# Antibody variants against a bacterial cupin barrel protein

The antibody Fv covered a surface made mostly of loops on a bacterial Cupin 2 conserved barrel domain-containing protein. One loop presented a run of tryptophan, histidine, valines, proline and asparagine, and a neighboring loop offered valine, glycine and glutamate. All structures and binding outcomes here are computed predictions, with no affinity measurements behind them.

Target sequence: MNLVKITAGPDGKSLFQDTPITLTDKGKFGRFSDLQVVPGFMFREASADYASGWHVVPNPVYLIFLSGQVEITVGTGEKRVFGAGSVIYADDMVGEGHSTRSVSSDPVQSILINLPVKA

Starting design: VH: EVQLVQSGAEVKKPGSSVKVSCKASGYTLTDYNISWVRQAPGQGLEWMGEILLFWDYIYYAQKFQGRVTITADESTSTAYMELSSLRSEDTAVYYCARGHPESRFVLGYWGQGTLVTVSS VL: NFMLTQPHSVSESPGKTVTISCTRSSGSITSGHVQWYQQRPGSAPTTVIYRGSNRASGVPDRFSGSIDSSSNSASLTISGLKTEDEADYYCQSYDSRVKTFVFGGGTKLTVL

The predicted pose of the binder on its target:
């Protein structure tokens, strides 16, 4: 199970980092990650013409895509397309940030989880 | 059509406060950041602060920390900047500006400006 | 914060080319996006260049932007100068460490 992280590198350019989620065998019920406690979540729907523009995130966020597709461009210039089943963690709070645009004809539906900024 | 319409010119005495409004139309107020930038007569542009409405964050330039308050009212699609403890050097044109669709680091749309004159 | 330094004024004749520099005092010029704004007297600024080299909508091709990492600077180049290009020009970047927009001091362009 893969988590794609968007983080600022040493030069201030955000980058993609593929991060395996460790799953522990719990027998009959399957394999589980460690418990993640979050403040809350929101359902989000973005139109097929959605574009965020370049930005940094002001706090860490999880993005869990349910439908539609987005293309994300990071500070290195690398582009990736994310759709249903993609899980992103973004904490590029410094540097150039990233840019997101819809690349599907269907609306993009996702779950957004805002995390607090650690002191 | 994106428009930012600011409140009219004001004349203030030293030590008082001013609150400038910036009414947004042609887009949903929470979709973009709003910055405040001032320009003293014959001088350059000076960034004062911004509100990131979707994220619910406010950032102030260090120079204005403690004197400036930036707010917004979503129900009226209006952003506000209040500057307190006014001095003669606060005489300037005050602009609101919205983030650009291509990058929030770009001030893509500007209000017409509000002249604030501080005189004794 | 870092500072952005611009020449106070530049001048050149119609039809010629001018370059306005914008030098960053600390940290890399490439660690933030660089914008250029044009401001005519009595008017609000308008975007000319964003993200170093992208022209804003409606800006003529004779306006171009570039980044020079070796001198830690950005440049606005205006070729085929016209009298209507006479304005003040500001560079701007963002310091994400302190969440601050940083403007250069501005450059008055005179077209003689």
């Amino acid at each position: 199970m893969n988590l794609v992280k968007i983080t600022a590198g040493p030069d201030g350019k955000s980058l993609f980092q593929d991060t395996p989620i460790t799953l522990t065998d719990k027998g009959k019920f399957g394999r589980f990650s460690d418990l993640q406690v979050v403040p809350g979540f929101m359902f989000r729907e973005a139109s097929a013409d959605y574009a965020s523009g370049w930005h940094v995130v002001p706090n860490p966020v999880y993005l869990i895509f349910l439908s539609g597709q987005v293309e994300i461009t990071v500070g290195t210039g690398e582009k990736r397309v994310f759709g249903a089943g993609s899980v992103i963690y973004a904490d590029d709070m410094v540097g150039e940030g990233h840019s997101t645009r819809s690349v599907s004809s269907d609306p993009v539906q996702s779950i957004l989880i805002n995390l607090p900024v650690k002191a | 059509e994106v428009q930012l319409v600011q409140s009219g010119a004001e004349v203030k005495k030293p030590g008082s406060s001013v609150k400038v409004s910036c009414k947004a139309s042609g887009y949903t107020l929470t979709d973009y950041n709003i910055s405040w930038v001032r320009q003293a007569p014959g001088q350059g542009l000076e960034w004062m602060g911004e509100i990131l409405l979707f994220w619910d964050y406010i950032y102030y330039a260090q120079k204005f920390q403690g004197r400036v308050t930036i707010t917004a009212d979503e129900s009226t699609s209006t952003a506000y900047m209040e500057l307190s403890s006014l001095r003669s050097e606060d005489t300037a044109v005050y602009y609101c500006a919205r983030g650009h669709p291509e990058s929030r680091f770009v001030l893509g749309y500007w209000g017409q400006g509000t002249l604030v004159t501080v005189s004794s | 914060n870092f500072m952005l330094t611009q020449p106070h004024s530049v001048s050149e004749s119609p039809g010629k080319t001018v370059t306005i520099s914008c030098t960053r005092s600390s940290g890399s010029i490439t660690s933030g996006h660089v914008q250029w704004y044009q401001q005519r007297p009595g008017s609000a600024p308008t975007t000319v260049i964003y993200r170093g080299s992208n022209r804003a909508s409606g800006v003529p091709d004779r306006f171009s932007g570039s980044i020079d990492s070796s001198s830690n600077s950005a440049s606005l180049t205006i070729s085929g100068l016209k009298t209507e290009d006479e304005a003040d020009y500001y560079c701007q970047s963002y310091d994400s460490r302190v969440k601050t927009f940083v403007f250069g001091g501005g450059t008055k362009l005179t077209v003689l």

Residues are numbered sequentially along each chain, not by an antibody numbering scheme. Each mutant was made from the running best and compared with it.

## Heavy-chain R104S

In CDR-H3, heavy-chain R104 lay against target H55 and shared a backbone-to-backbone hydrogen bond with target W54. Its replacement by serine was strongly disfavored by the calculation, and the starting design remained the running best.

The mutant could not be placed reliably on the target. Serine has the same backbone groups, but its small side chain may have given the loop too little support against target H55.

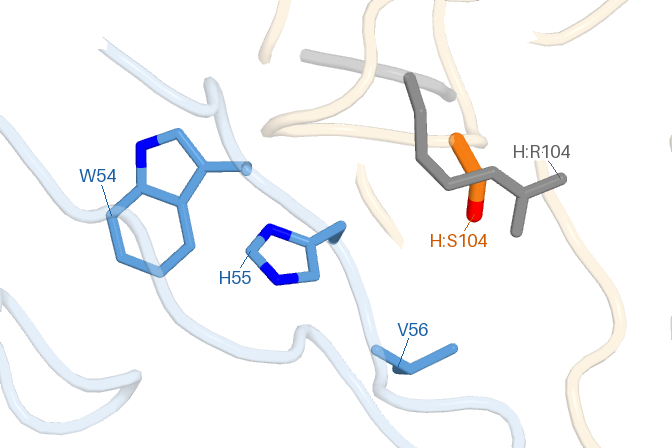
Heavy-chain R104S overlaid on the earlier design's pose, with the old side chain in gray, the new one in orange and target W54, H55 and V56 in blue. Only one of the repeated predictions is pictured each time, with dashes for its possible hydrogen bonds; the text goes by what most predictions agree on, which may be fewer bonds.

## Light-chain R97Y

Tyrosine replaced light-chain R97, a CDR-L3 residue with no consistent target contact. The calculation favored this mutant, which became the running best.

The new ring rested on target V94. An aromatic face probably suited that nonpolar side chain better than a flexible, charged arginine did.

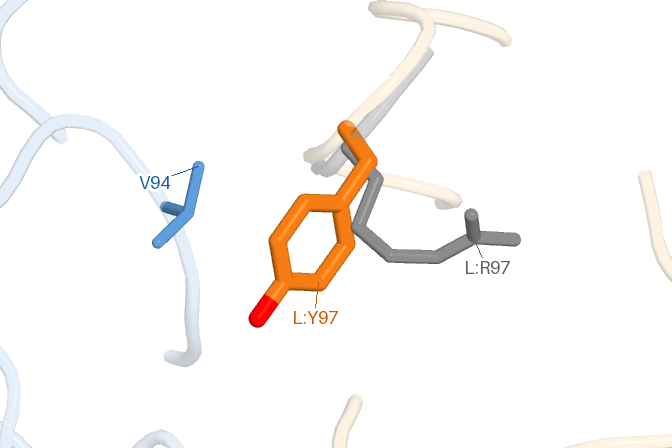
Light-chain R97Y with target V94.

## Heavy-chain Y57T

Heavy-chain Y57 in CDR-H2 lay against target P58 and hydrogen-bonded to target N59. Threonine here was disfavored and was not kept.

It only grazed the proline, and the hydrogen bond was gone. Threonine also carries a hydroxyl, but apparently lacked the reach and flat surface of tyrosine.

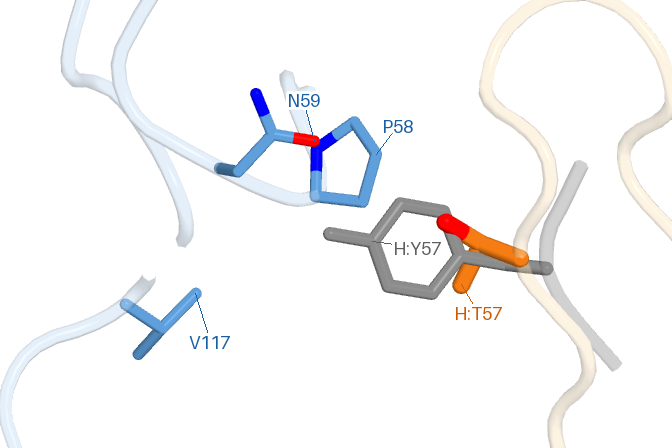
Heavy-chain Y57T with target P58, N59 and V117.

## Heavy-chain Y57T/R104N

This mutant replaced both the tyrosine that met target P58 and N59 and the arginine that met target W54 and H55. The pair was heavily disfavored, leaving the running best unchanged.

No dependable binding arrangement emerged. The setback exceeded that of heavy-chain Y57T alone, suggesting that the asparagine added a cost in this background.

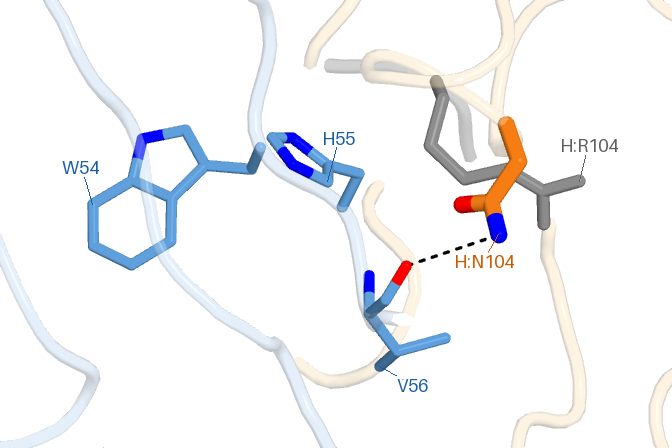
Heavy-chain R104N in the double mutant, with target W54, H55 and V56.

## Heavy-chain R104N

Heavy-chain R104, which touched target H55 and bonded to the backbone of target W54, was next changed to asparagine alone. The calculation disfavored it by a wide margin, and the running best stood.

Asparagine still touched target H55, but its hydrogen bond went to the backbone of target V56. Heavy-chain E102 also lost its backbone bond to target W54, gaining a salt bridge to target R44 and a hydrogen bond to target Y50. Heavy-chain W55 traded target V57 for N114, and light-chain H33 lost its packing against target E96. CDR-H3 seemed to have slipped, with the new contacts failing to make up for its lost backbone pairing.

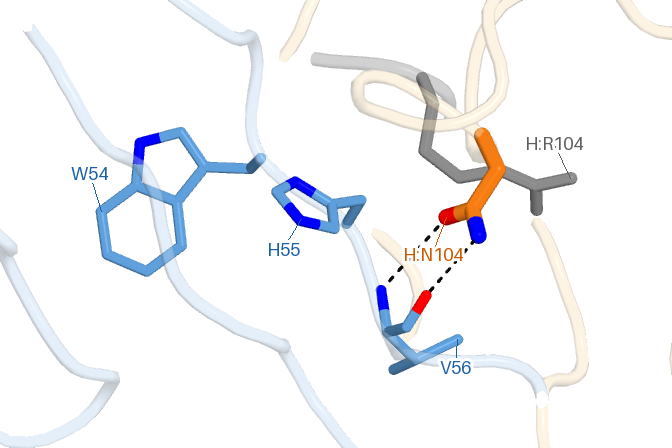
Heavy-chain R104N with target W54, H55 and V56.

## Heavy-chain F54L

In the running best, heavy-chain F54 of CDR-H2 leaned on target R44. A leucine replacement was strongly disfavored and was dropped.

Leucine found no lasting contact, and neighboring heavy-chain W55 came away from target V57. An aromatic ring can attract arginine's positive charge through a cation–π interaction, which may explain why a nonaromatic side chain fell short.

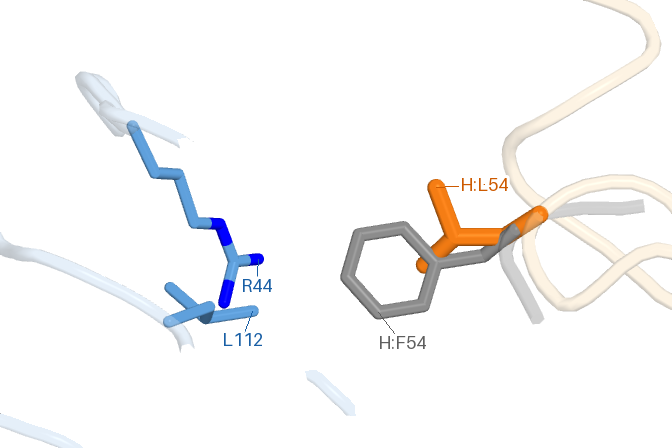
Heavy-chain F54L with target R44 and L112.

## Light-chain S96R

Light-chain S96 in CDR-L3 sat against target V94 and hydrogen-bonded to the backbone of target G95. With arginine in its place, the mutant was sharply disfavored, so serine stayed.

The predicted complex was too uncertain to assign contacts. A long, charged side chain plausibly did not fit so near the target backbone.

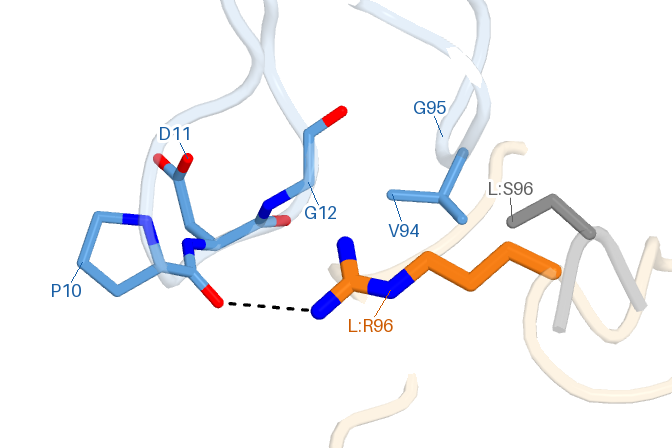
Light-chain S96R with target P10, D11, G12, V94 and G95.

## Heavy-chain F105H

Histidine replaced heavy-chain F105, the CDR-H3 residue that bridged the target loops by touching W54, H55, V56 and E96. The calculation strongly disfavored the change, and it was discarded.

The antibody's position on the target was unresolved. Histidine is aromatic but smaller and more polar, and burying its nitrogens without suitable partners may have been costly.

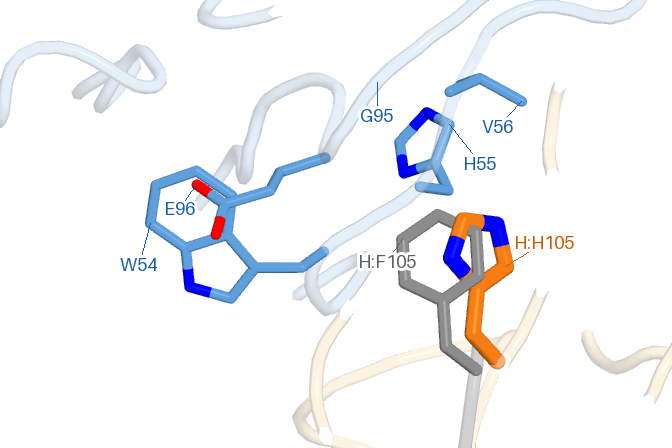
Heavy-chain F105H with target W54, H55, V56, G95 and E96.

## Heavy-chain W55V

Heavy-chain W55 in CDR-H2 covered target V57 and P58. Valine was heavily disfavored here, and tryptophan was retained.

No trustworthy model of the complex resulted. Although nonpolar, valine probably could not span the patch covered by the broad indole ring.

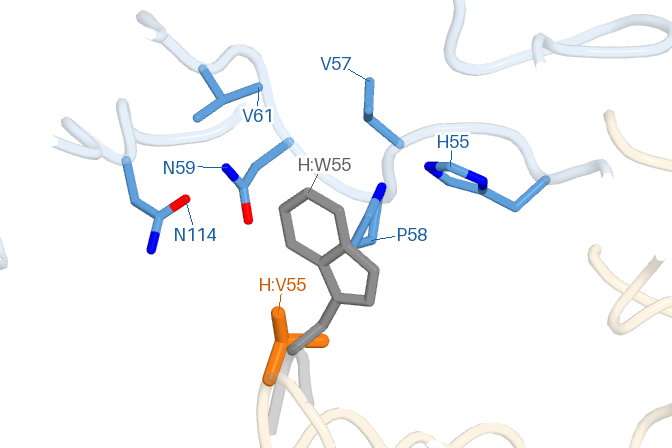
Heavy-chain W55V overlaid on the earlier design's pose, with target H55, V57, P58, N59, V61 and N114.

## Heavy-chain N33P/light-chain G52D

Proline replaced heavy-chain N33 in CDR-H1, and aspartate replaced light-chain G52 in CDR-L2. Neither original residue touched the target consistently. Favored by the calculation, this mutant became the running best, with light-chain R97Y carried along.

The new residues made no stable target contacts either, and light-chain H33 stopped packing against target W54, so the contacts did not explain the gain. Both replacements restrict backbone freedom and might have steadied the loops, but neither was tested alone.

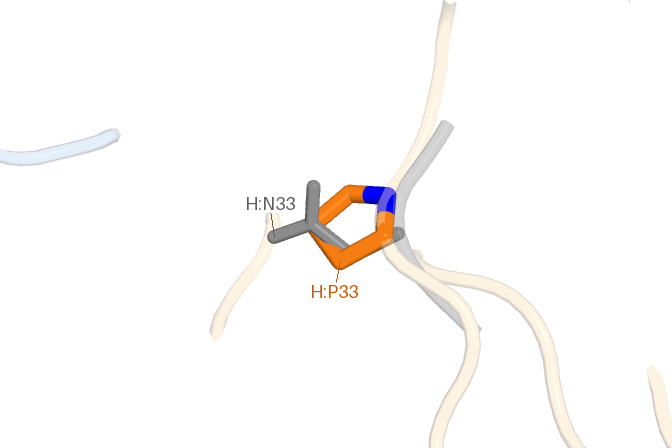
Heavy-chain N33P, with no target residue close enough to be drawn.

## Heavy-chain R104N in the N33P/light-chain G52D background

Heavy-chain R104 still contacted target H55 and the backbone of target W54 when asparagine was substituted again. This time the calculation favored the replacement, and it joined the running best.

Asparagine preserved both interactions, including the backbone bond it had lost earlier. Relative to the preceding design, heavy-chain F54 gained packing against target R44, and heavy-chain W55 reached target V61. The intervening pair of replacements had apparently let CDR-H3 accept asparagine without slipping. The same replacement could therefore help or hurt, depending on residues outside the contact surface.

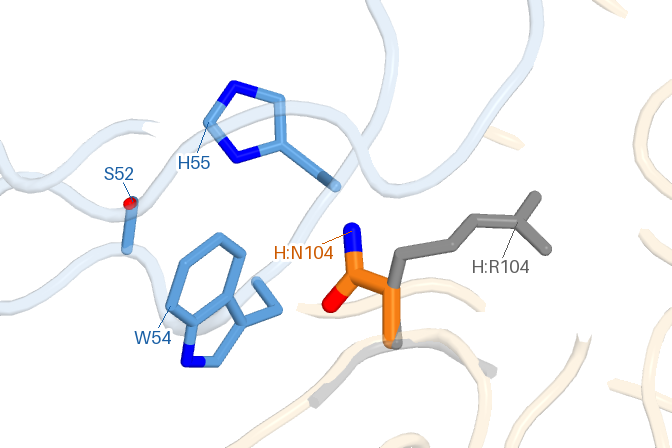
Heavy-chain R104N with target S52, W54 and H55.

## Heavy-chain Y59M/F105Y

Methionine replaced heavy-chain Y59, a CDR-H2 residue that only brushed target P58, while tyrosine replaced heavy-chain F105 against target W54, H55, V56 and E96. The combination was strongly disfavored and was not carried forward.

Methionine made no persistent contact. The new tyrosine kept target H55 and E96 and hydrogen-bonded to the backbone of target V56, but no longer packed against that valine or target W54. Heavy-chain S103 now touched target W54, and hydrogen bonds involving backbone atoms linked light-chain T30 to target K13 and light-chain H33 to target E96. Meanwhile, heavy-chain F54 lost target R44, and heavy-chain Y57 lost target P58 and N59. The added hydroxyl may have tilted the antibody at the expense of CDR-H2, although the methionine could also have unsettled that loop.

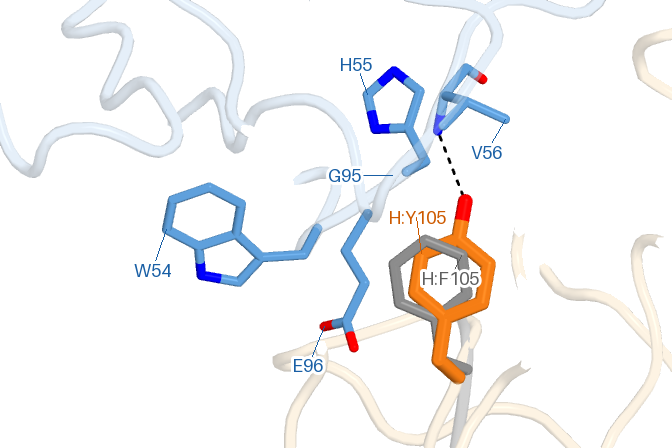
Heavy-chain F105Y with target W54, H55, V56, G95 and E96.

## Heavy-chain F105I/light-chain R51K

Isoleucine replaced the loop-bridging heavy-chain F105, and lysine replaced light-chain R51 in CDR-L2. Both original residues pressed against target W54. By a large margin, the calculation disfavored this mutant, and neither replacement was kept.

Its placement on the target was uncertain. Each replacement removed a flat group, phenyl or guanidinium, that may have suited the target tryptophan, but their effects could not be separated.

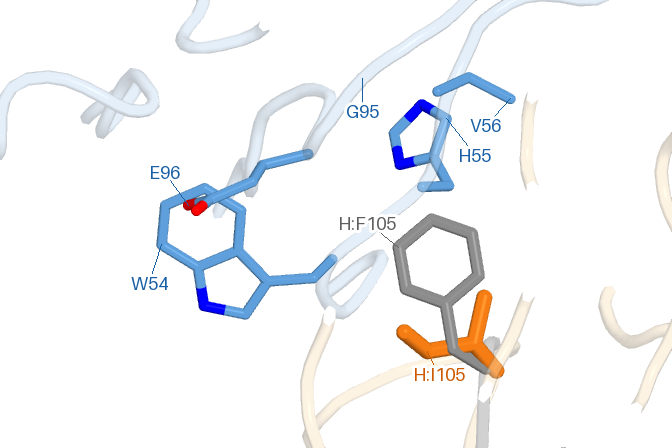
Heavy-chain F105I overlaid on the earlier design's pose, with target W54, H55, V56, G95 and E96.

## Heavy-chain W55I/P101S

Heavy-chain W55 now covered target V57, P58, N59 and V61, whereas heavy-chain P101 in CDR-H3 only skimmed target S52 and G53. Changing them to isoleucine and serine was heavily disfavored, and the running best held.

The calculation gave no reliable complex. Loss of the indole was a plausible cause, given the result with valine, though removing proline might also have loosened CDR-H3.

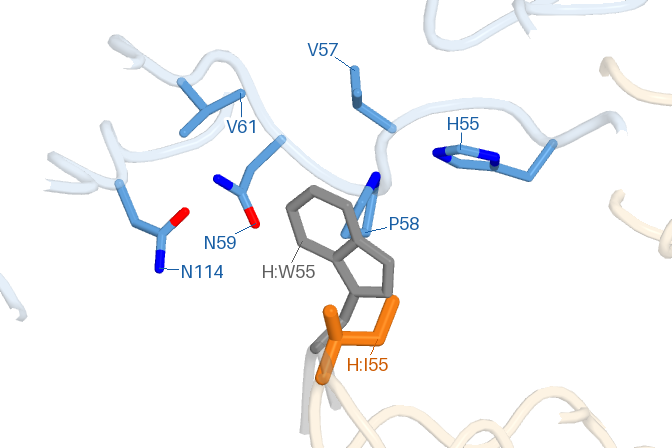
Heavy-chain W55I with target H55, V57, P58, N59, V61 and N114.

## Heavy-chain F105S

Serine took the place of heavy-chain F105, whose ring lay among target W54, H55, V56 and E96. This mutant was strongly disfavored, so phenylalanine remained.

No convincing bound position was found. A small polar side chain probably left the space between the target loops unfilled.

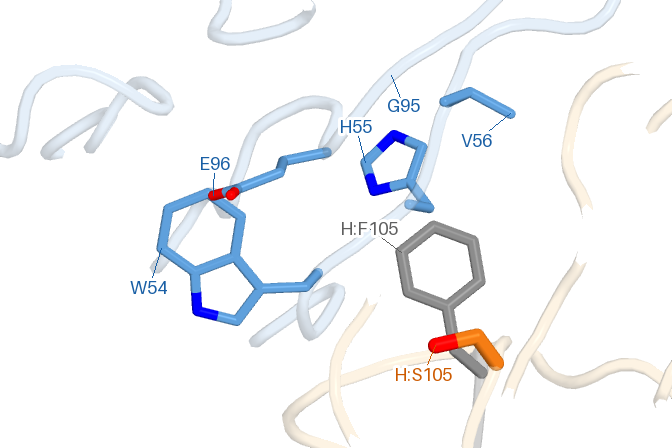
Heavy-chain F105S overlaid on the earlier design's pose, with target W54, H55, V56, G95 and E96.

## Heavy-chain N33P/R104N with light-chain G52D/R97Y

The best design of the series combined these replacements. The calculation strongly favored it over the start and modelled its interface with confidence.

Final design: VH: EVQLVQSGAEVKKPGSSVKVSCKASGYTLTDYPISWVRQAPGQGLEWMGEILLFWDYIYYAQKFQGRVTITADESTSTAYMELSSLRSEDTAVYYCARGHPESNFVLGYWGQGTLVTVSS VL: NFMLTQPHSVSESPGKTVTISCTRSSGSITSGHVQWYQQRPGSAPTTVIYRDSNRASGVPDRFSGSIDSSSNSASLTISGLKTEDEADYYCQSYDSYVKTFVFGGGTKLTVL

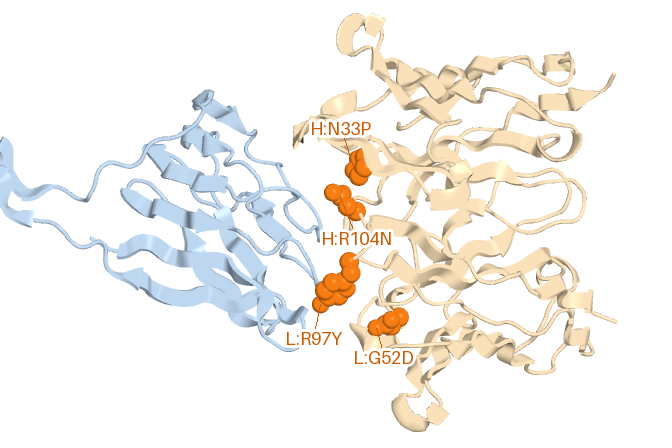
The whole final complex, with the target in pale blue, the binder in pale orange and the side chains that differ from the start as orange spheres.

Against this target, the predictions favored aromatic heavy-chain residues: F54 against target R44 and L112, W55 across target V57, P58, N59 and V61, and Y57 on target P58 with a hydrogen bond to N59. Heavy-chain F105 bridged the target loops, beside the backbone bonds from heavy-chain E102 and N104 to target W54. That asparagine was favored only with heavy-chain P33 and light-chain D52 present.

On the light-chain side, the predictions favored a small polar S96 at the backbone of target G95 and an aromatic Y97 on target V94. Light-chain R51 on target W54, light-chain H33 bonded to target E96, and light-chain K99 bonded to the backbone of target M93 completed the modelled interface, though none was varied alone.

The predictions argued against shrinking the CDR-H2 aromatics, putting smaller or more polar residues at heavy-chain 105, placing a bulky charged residue at light-chain 96, or disturbing the backbone pairing with target W54.